Mutations in an antibody Fv against the ACT domain-containing protein ACR

The target was the ACT domain-containing protein ACR from flowering plants (Mesangiospermae), possibly a single domain of it. Its site combined a largely hydrophobic helix face, strands bearing both acidic and nonpolar side chains, and neighbouring loops.

Target sequence: MCSMLYIETADRPGLLLEVIKIITDVNVDVESAEIDTEGLVAKDKFHVSYRGAKLNSSLSQVLVNCLRYYLRRPETDEDSY

Starting Fv: VH: EVQLQESGAELMKPGASVKISCKATGYTFTHYKMEWIKQRPGHSLEWIGEIRPNNGETYYNEKVKGKVTFTADASSNTAYMQLSSLTSEDSAVYYCARYNNALGYWGQGTTLTVSS VL: DIELTQSPATLSVTPGDSVSLSCRASQSIHVFLHWYQQKSHESPRLLIKYVSQLYSGIPSRFSGSGSGTDFTLSINSVETEDFGVYFCQQSISRPRTFGGGTKLDIK

Predicted structure:
């Protein structure tokens, strides 16, 4: 059985590959995905597992924090936050 | 070192059943899905399905519905694929492969020949 | 089922040549595309996962690109050990499917 990771963010070139790299770097398996774009917004669902099971709360929080950091990087002024 | 060792070649008659084994060493067996892949001579690779050894959950290709059954024995670190009602179309090499985002480790293949 | 079509079916080259192998999907698989090599009488070997992530132990002369429906495996300066059949495979959904393969032969 899998956990579902939902990401809704501004779409940009290379976004999906970087998201997947973040997921795989913590040894999370992607079992399947539903990838959509609505206007300029990426709406991605990833069905994921860790060590054959649903993600526990600790790993879920680590993964969410990594993704949140990546997805919040400024795109306009490189000095702004 | 991760290794997947499959059972030896099989020569079977039509209508029989066969059980192919895949013994895993070098990793925690219940942490990764085992997938099964068929390759007939001169053909591409065909995904048969998968088993999650942790809980026995399976998914089968619709094309093999009723033909194939997967099992896994965590005490022996062995996955099994049983094929029933064999026909000449089941003659192929059968691979087990460990899933970790892609299929990074493969068994050596089990050749099944079905002839009268 | 998502169909993967590989072209060309056979590609004959001399060692030292650079080559590109094509894989096309019947619908978008985004970046959920992996590449395998199979030499005669051997099991398949993973080369690249997720379009462009080189698998451990695979030489850097292999690279991958593409997204959506069109994907390319490139081999810069083919070596004699590279001859064999190359398969693409999608993992976005079940059933998993493989392409028909491209055979890389010595000229």
């Amino acid at each position: 059985m899998c956990s579902m990771l939902y990401i809704e963010t501004a779409d940009r070139p290379g976004l999906l590959l970087e998201v997947i790299k973040i997921i795989t770097d913590v040894n999370v398996d992607v079992e399947s995905a539903e990838i959509d774009t609505e206007g300029l917004v990426a709406k991605d669902k990833f069905h994921v597992s860790y060590r054959g099971a649903k993600l526990n709360s600790s790993l879920s929080q680590v993964l969410v924090n990594c993704l949140r950091y990546y997805l919040r990087r400024p795109e306009t002024d490189e000095d702004s936050y | 070192e991760v290794q997947l060792q499959e059972s030896g070649a099989e020569l079977m008659k039509p209508g029989a059943s066969v059980k192919i084994s895949c013994k895993a060493t070098g990793y925690t067996f219940t942490h990764y899905k085992m997938e099964w892949i068929k390759q007939r001579p001169g053909h591409s690779l065909e995904w048969i399905g998968e088993i999650r050894p942790n809980n026995g959950e399976t998914y089968y290709n619709e094309k093999v519905k009723g033909k194939v059954t997967f099992t896994a024995d965590a005490s022996s670190n062995t996955a099994y694929m049983q094929l029933s009602s064999l026909t000449s179309e089941d003659s192929a090499v059968y691979y087990c492969a460990r899933y970790n985002n892609a299929l990074g480790y493969w068994g050596q293949g089990t050749t099944l020949t079905v002839s009268s | 089922d998502i169909e993967l079509t590989q072209s060309p079916a056979t590609l004959s080259v001399t060692p030292g040549d650079s080559v590109s192998l094509s894989c096309r999907a019947s619908q978008s698989i985004h970046v959920f595309l992996h590449w395998y090599q199979q030499k005669s009488h051997e099991s398949p070997r993973l080369l690249i996962k997720y379009v462009s992530q080189l698998y451990s132990g695979i030489p850097s002369r292999f690279s991958g690109s593409g997204s959506g429906t069109d994907f390319t495996l490139s081999i810069n300066s083919v070596e004699t050990e590279d001859f064999g059949v190359y398969f693409c495979q999608q993992s976005i959904s079940r059933p998993r499917t493989f392409g028909g393969g491209t055979k890389l032969d010595i000229k």

All structures and binding outcomes here were computed predictions, and none was measured in an experiment. Residues are numbered sequentially along each chain, not by an antibody scheme. Binder residues carry the label VH or VL, and unlabelled residues belong to the target.

In the starting model, VL covered the target's helix residues Leu16, Leu17, Ile20 and Thr24, along with Val30, Ala33, Ile35 and Phe46 in the strands. CDR-H3 hydrogen bonded to the stretch from Val28 to Val30, basic side chains from both chains surrounded Glu31, and CDR-H1 and CDR-H2 reached the loops at Met1, Arg51 and Gly52.

Step 1 was VH p.Asn54Ala in CDR-H2, where the asparagine hydrogen bonded to the backbone of target Gly52. Taken alone, the variant was predicted to bind about as tightly as the starting design, which was retained. Alanine only grazed Gly52, so the hydrogen bond appeared dispensable.

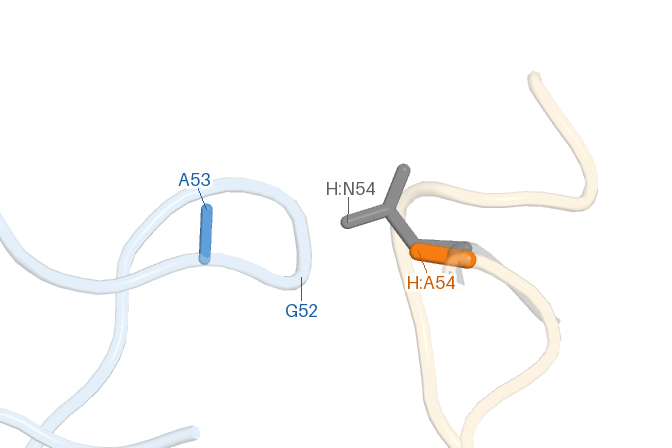
VH p.Asn54Ala beside target Gly52 and Ala53, with the old side chain in gray, the new one in orange and target residues in blue. Throughout, dashed lines are the polar contacts of just the one model drawn; some don't hold up in repeat predictions, and the text doesn't count them.

Step 2, VL p.Tyr50Asn, replaced a CDR-L2 ring that lay against target Ile20 and Thr24. After this mutation, the binder showed a large loss in predicted affinity, and the change was dropped. Asparagine only brushed Leu17 and Ile20. Although VH Asn54 gained packing against Gly52, VH Asn100 lost its hydrogen bond to Asp29, and VH Asn101 lost backbone-mediated bonds to Val28 and Asp29. The ring probably both covered the helix and helped keep CDR-H3 seated.

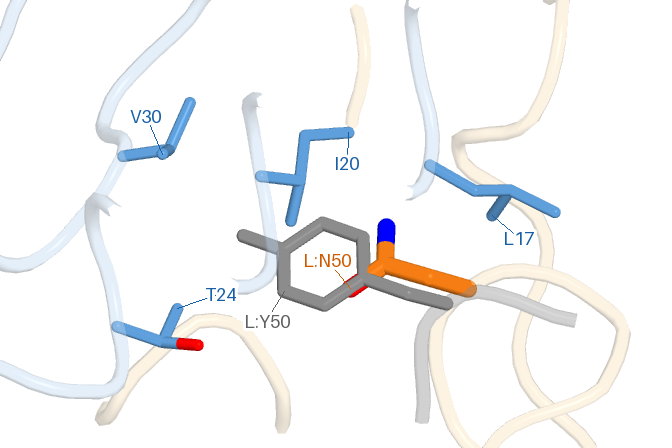
VL p.Tyr50Asn with target Leu17, Ile20, Thr24 and Val30.

Step 3 was VL p.Ser91Asp, at a CDR-L3 serine in marginal contact with target Glu31 and Ser32. When it was introduced, modelled binding declined sharply, so serine stayed. The variant could not be placed on the target with confidence, leaving no contacts to interpret. Repulsion from Glu31 was one possible cause.

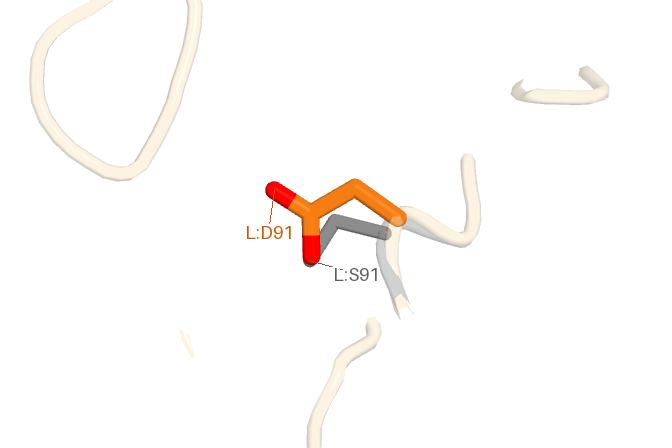
VL p.Ser91Asp, with the variant laid onto the earlier design's pose.

Step 4, VL p.Tyr50Gln, returned to the tyrosine over target Ile20 and Thr24. This variant was expected to bind far less tightly than the best design so far and was discarded. Glutamine still rested against Ile20 but no longer against Thr24. With both amides faring badly, the helix seemed to need the broad surface of a ring.

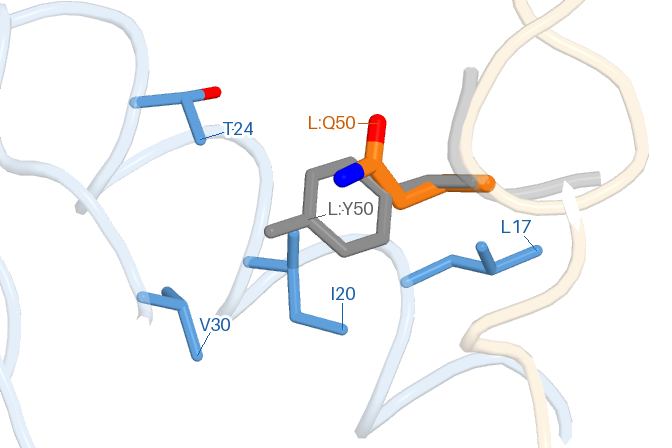
VL p.Tyr50Gln with target Leu17, Ile20, Thr24 and Val30.

Step 5 was VH p.Asn101Asp in CDR-H3. The asparagine hydrogen bonded to the backbone of target Val28 and Val30, and both bonded to and leaned on Asp29. The mutation brought a large loss in computed affinity and was not kept. Aspartate lost those bonds, sat near the like-charged Asp29 and touched Thr24, which VL Tyr50 no longer covered. An amide can donate hydrogen bonds to backbone carbonyls whereas a carboxylate cannot, and this, with the repulsion, likely explained the loss.

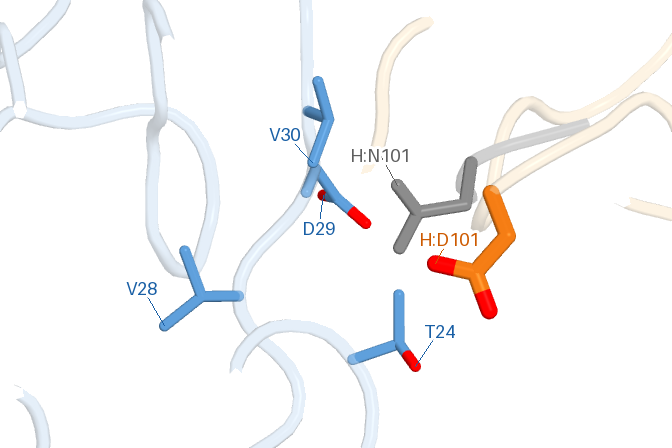
VH p.Asn101Asp with target Thr24, Val28, Asp29 and Val30.

Step 6, VH p.Asn54Ile, again replaced the asparagine bonded to the backbone of target Gly52. With it in place, predicted binding improved, and the variant became the best design so far. Isoleucine made only glancing contact with Arg51 and Gly52, so the contacts did not explain the gain. Since alanine had been neutral, the larger, branched side chain presumably mattered more than the removal of asparagine.

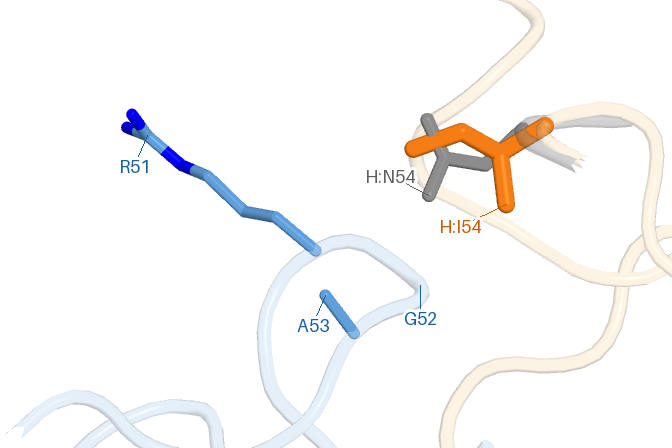
VH p.Asn54Ile with target Arg51, Gly52 and Ala53.

Step 7 was VH p.Asn55Tyr, at the adjacent CDR-H2 residue, which scarcely reached target Met1. The variant was predicted to bind less tightly than the best design so far and was set aside. Tyrosine lay against Met1 and Ala53, so the decline came despite added contact and had no evident cause.

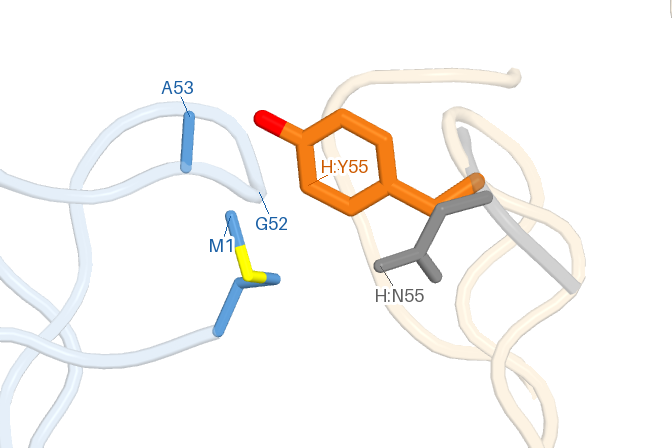
VH p.Asn55Tyr with target Met1, Gly52 and Ala53.

Step 8, VL p.Gln53Met, changed a CDR-L2 glutamine that skimmed target Ile20, Lys21 and Thr24. Afterwards the binder showed a gain in predicted affinity, and the mutation was carried forward alongside VH Ile54. Methionine settled against Lys21. Its flexible, nonpolar side chain may have suited the hydrocarbon stem of that lysine better than an amide did.

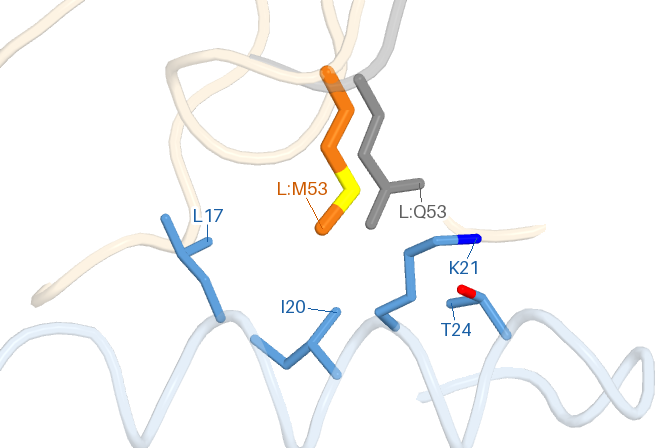
VL p.Gln53Met with target Leu17, Ile20, Lys21 and Thr24.

Step 9 was VL p.Arg94Phe, at a CDR-L3 arginine salt-bridged to target Glu31. When it was introduced, modelled binding held steady, and arginine was retained. Phenylalanine packed against Glu31. VH Arg52 and VH Tyr59 gained hydrogen bonds to the Met1 backbone, and VH Arg52 leaned on Gly52, while VH His31 lost its backbone bond to Gly52. The new contacts may have offset the lost ones, or the salt bridge may have contributed little.

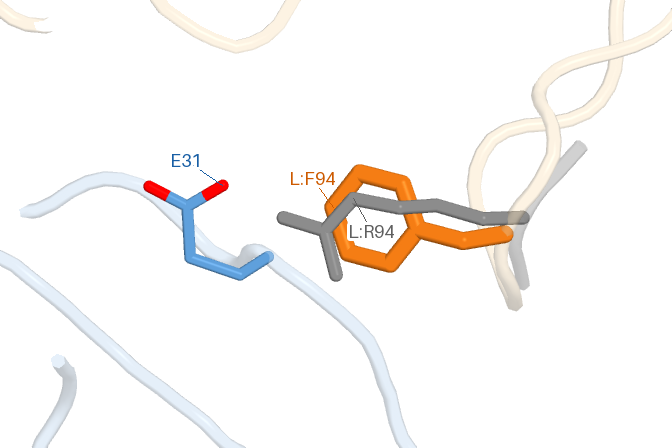
VL p.Arg94Phe with target Glu31.

Step 10, VL p.Ser52Gly, removed a CDR-L2 side chain that just reached target Leu17. The variant was expected to bind about as tightly as the best design so far and was not adopted. Glycine had no consistent contact with the target, suggesting that the serine's light touch had been worth little.

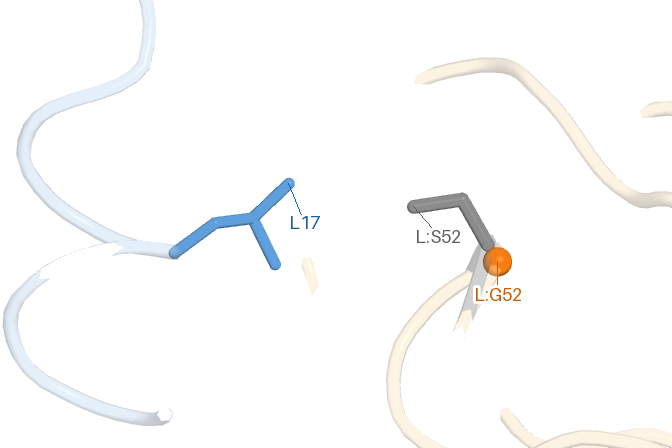
VL p.Ser52Gly with target Leu17.

Step 11 was VH p.His31Asp in CDR-H1, where histidine rested on target Arg51 and shared a backbone-to-backbone hydrogen bond with Gly52. After the mutation, computed affinity was on a par with the best design so far, and histidine stayed. Aspartate kept both contacts and added a salt bridge to Arg51. The cost of stripping water from the charges may have cancelled their attraction.

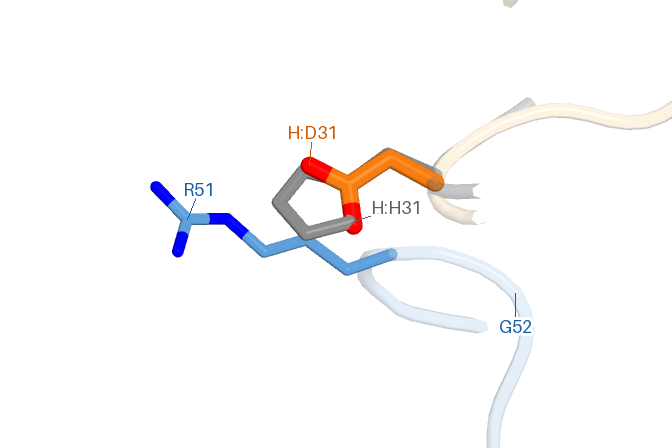
VH p.His31Asp with target Arg51 and Gly52.

Step 12, VL p.Phe32Tyr, added a hydroxyl to the CDR-L1 ring nestled among target Ile20, Val30, Ala33, Ile35 and Phe46. With this change, predicted binding declined steeply, and phenylalanine was kept. Tyrosine held on to Ile20, Val30 and Ala33 but lost Ile35 and Phe46. VL Met53 gained contact with Ile20, but VL Ile92 lost its packing and backbone bond with Ala33, and VL Arg94 lost its salt bridge to Glu31. The nonpolar pocket probably could not accommodate the hydroxyl, shifting the ring and CDR-L3 with it.

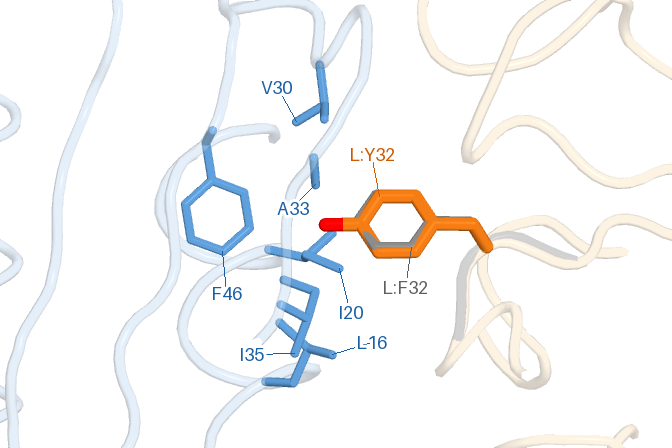
VL p.Phe32Tyr with target Leu16, Ile20, Val30, Ala33, Ile35 and Phe46.

Step 13 was VH p.Thr30Glu, at a CDR-H1 threonine on the fringe of target Arg51 and Gly52. The variant was predicted to match the best design so far in affinity and was not taken forward. Glutamate remained just as peripheral and formed no salt bridge with Arg51, which probably explained the lack of effect.

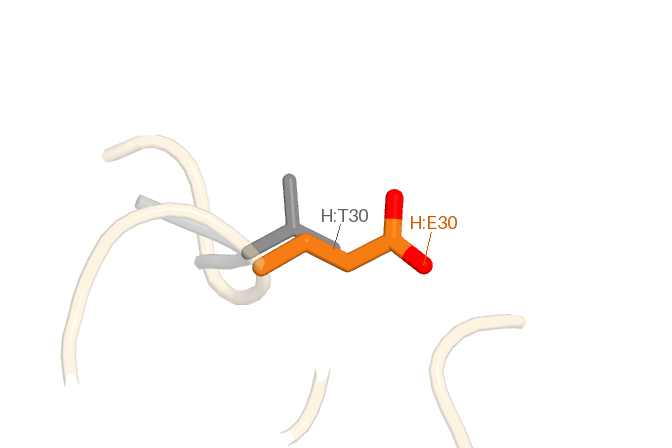
VH p.Thr30Glu in close-up.

Step 14, VL p.Ser93Asp, altered a CDR-L3 serine that grazed target Ser32. Afterwards the binder showed about the same modelled affinity, so serine remained. Aspartate likewise only grazed Ser32. Unlike VL position 91, this position apparently had room for a negative charge.

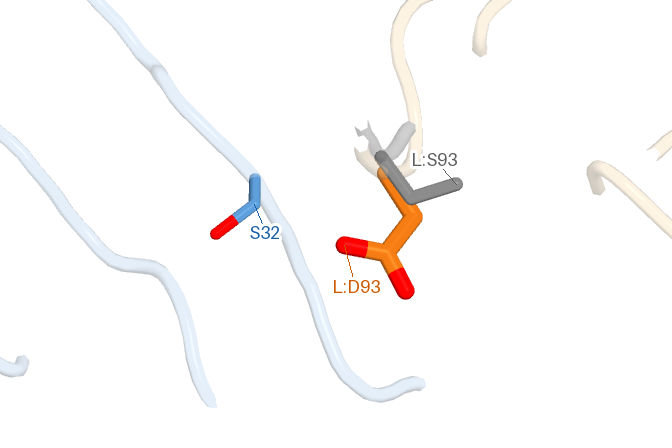
VL p.Ser93Asp with target Ser32.

Step 15 was VH p.Lys33Leu in CDR-H1, where lysine lay against target Glu31 and formed a salt bridge with it. When it was introduced, predicted binding improved, and the variant became the best design so far. Leucine kept the packing without the charge, and VH Tyr99 now also pressed against Glu31. With VH Arg52 and VL Arg94 already pairing with that glutamate, snug packing may have been worth more than another positive charge.

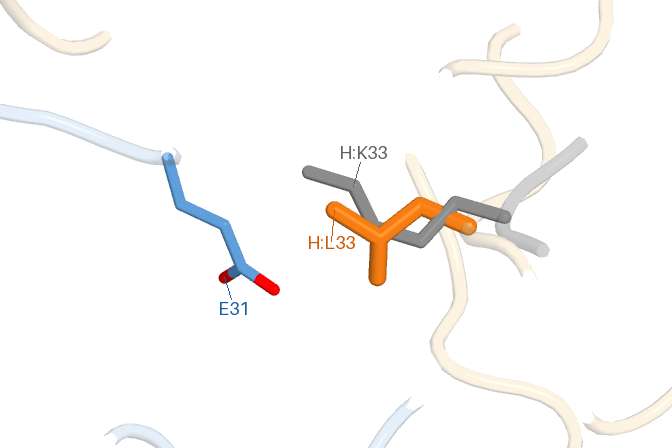
VH p.Lys33Leu with target Glu31.

Step 16, VL p.Ser52Arg, revisited the serine at the edge of target Leu17. The variant was expected to bind about as tightly as the best design so far and was left out. Arginine did lie against Leu17, but since glycine had also been neutral, contact from this position seemed unimportant.

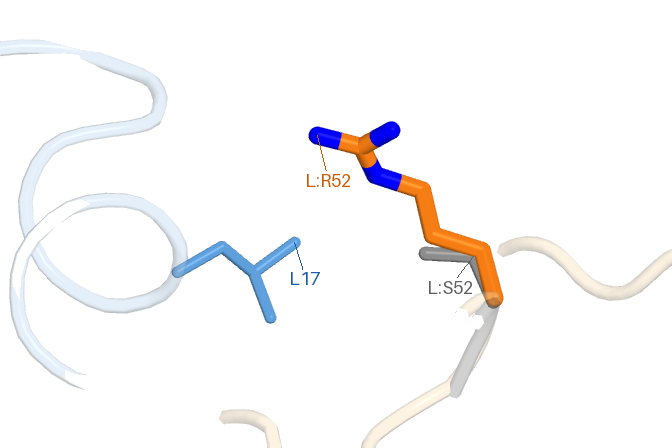
VL p.Ser52Arg with target Leu17.

Step 17 was VL p.Arg94Lys, at the arginine paired with target Glu31. After the mutation, computed affinity was essentially unchanged, and arginine stayed. Lysine hardly reached Glu31 and made no salt bridge. Together with the phenylalanine result, this suggested that the bridge was not essential.

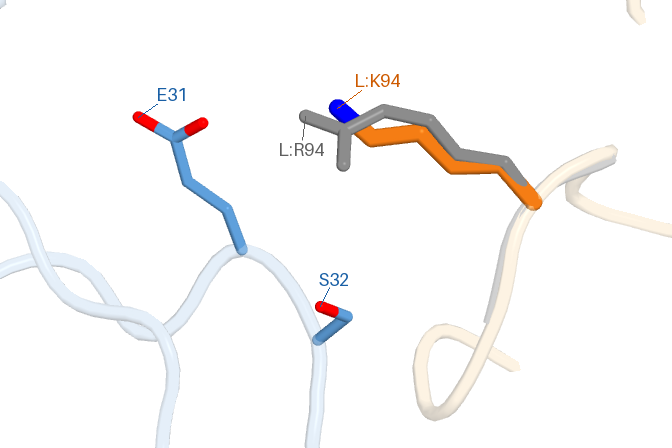
VL p.Arg94Lys with target Glu31 and Ser32.

Step 18, VH p.His31Glu, replaced the histidine that rested on target Arg51 and bonded through its backbone to Gly52. With it in place, predicted binding held steady, and the mutation was not kept. Like aspartate, glutamate preserved both contacts and added a salt bridge to Arg51, which again appeared to bring no net benefit.

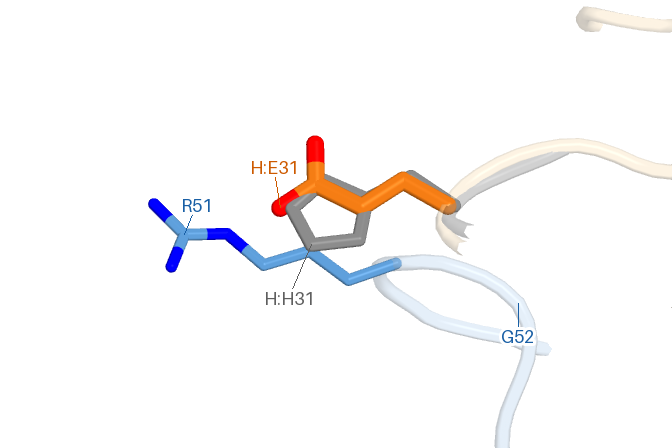
VH p.His31Glu with target Arg51 and Gly52.

The best design overall was the one from step 15, carrying VH p.Lys33Leu/p.Asn54Ile and VL p.Gln53Met. It was predicted to bind far better than the starting Fv, and its interface was modelled with confidence.

Final Fv: VH: EVQLQESGAELMKPGASVKISCKATGYTFTHYLMEWIKQRPGHSLEWIGEIRPINGETYYNEKVKGKVTFTADASSNTAYMQLSSLTSEDSAVYYCARYNNALGYWGQGTTLTVSS VL: DIELTQSPATLSVTPGDSVSLSCRASQSIHVFLHWYQQKSHESPRLLIKYVSMLYSGIPSRFSGSGSGTDFTLSINSVETEDFGVYFCQQSISRPRTFGGGTKLDIK

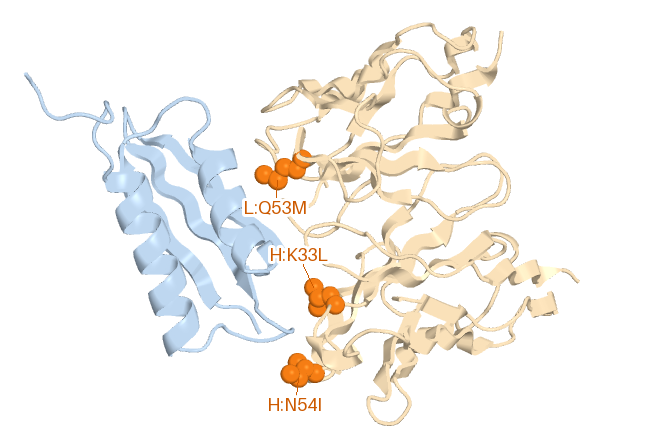
The whole final complex, with the target in pale blue, the binder in pale orange and the side chains that differ from the start as orange spheres.

Overall, the predictions favored an interface carried by VL Phe32, VL Tyr50 and VH Asn101. These supplied, respectively, a wholly nonpolar ring in the pocket between the target's helix and strands, a broad aromatic side chain over Ile20, and a neutral amide hydrogen bonding along Val28 to Val30. Around that core, they favored medium-sized nonpolar side chains: leucine at VH 33 against Glu31, isoleucine at VH 54 near Arg51 and Gly52, and methionine at VL 53 against Lys21.

The predictions disfavored aspartate at VH 101 or VL 91, close to the target's acidic Asp29 and Glu31, as well as a ring hydroxyl at VL 32, amides at VL 50 and tyrosine at VH 55. They were indifferent to the mutations tried at VH 30 and 31 and at VL 52, 93 and 94. Adding a salt bridge to Arg51 brought no predicted gain, and giving up a single bridge to Glu31 brought no predicted loss.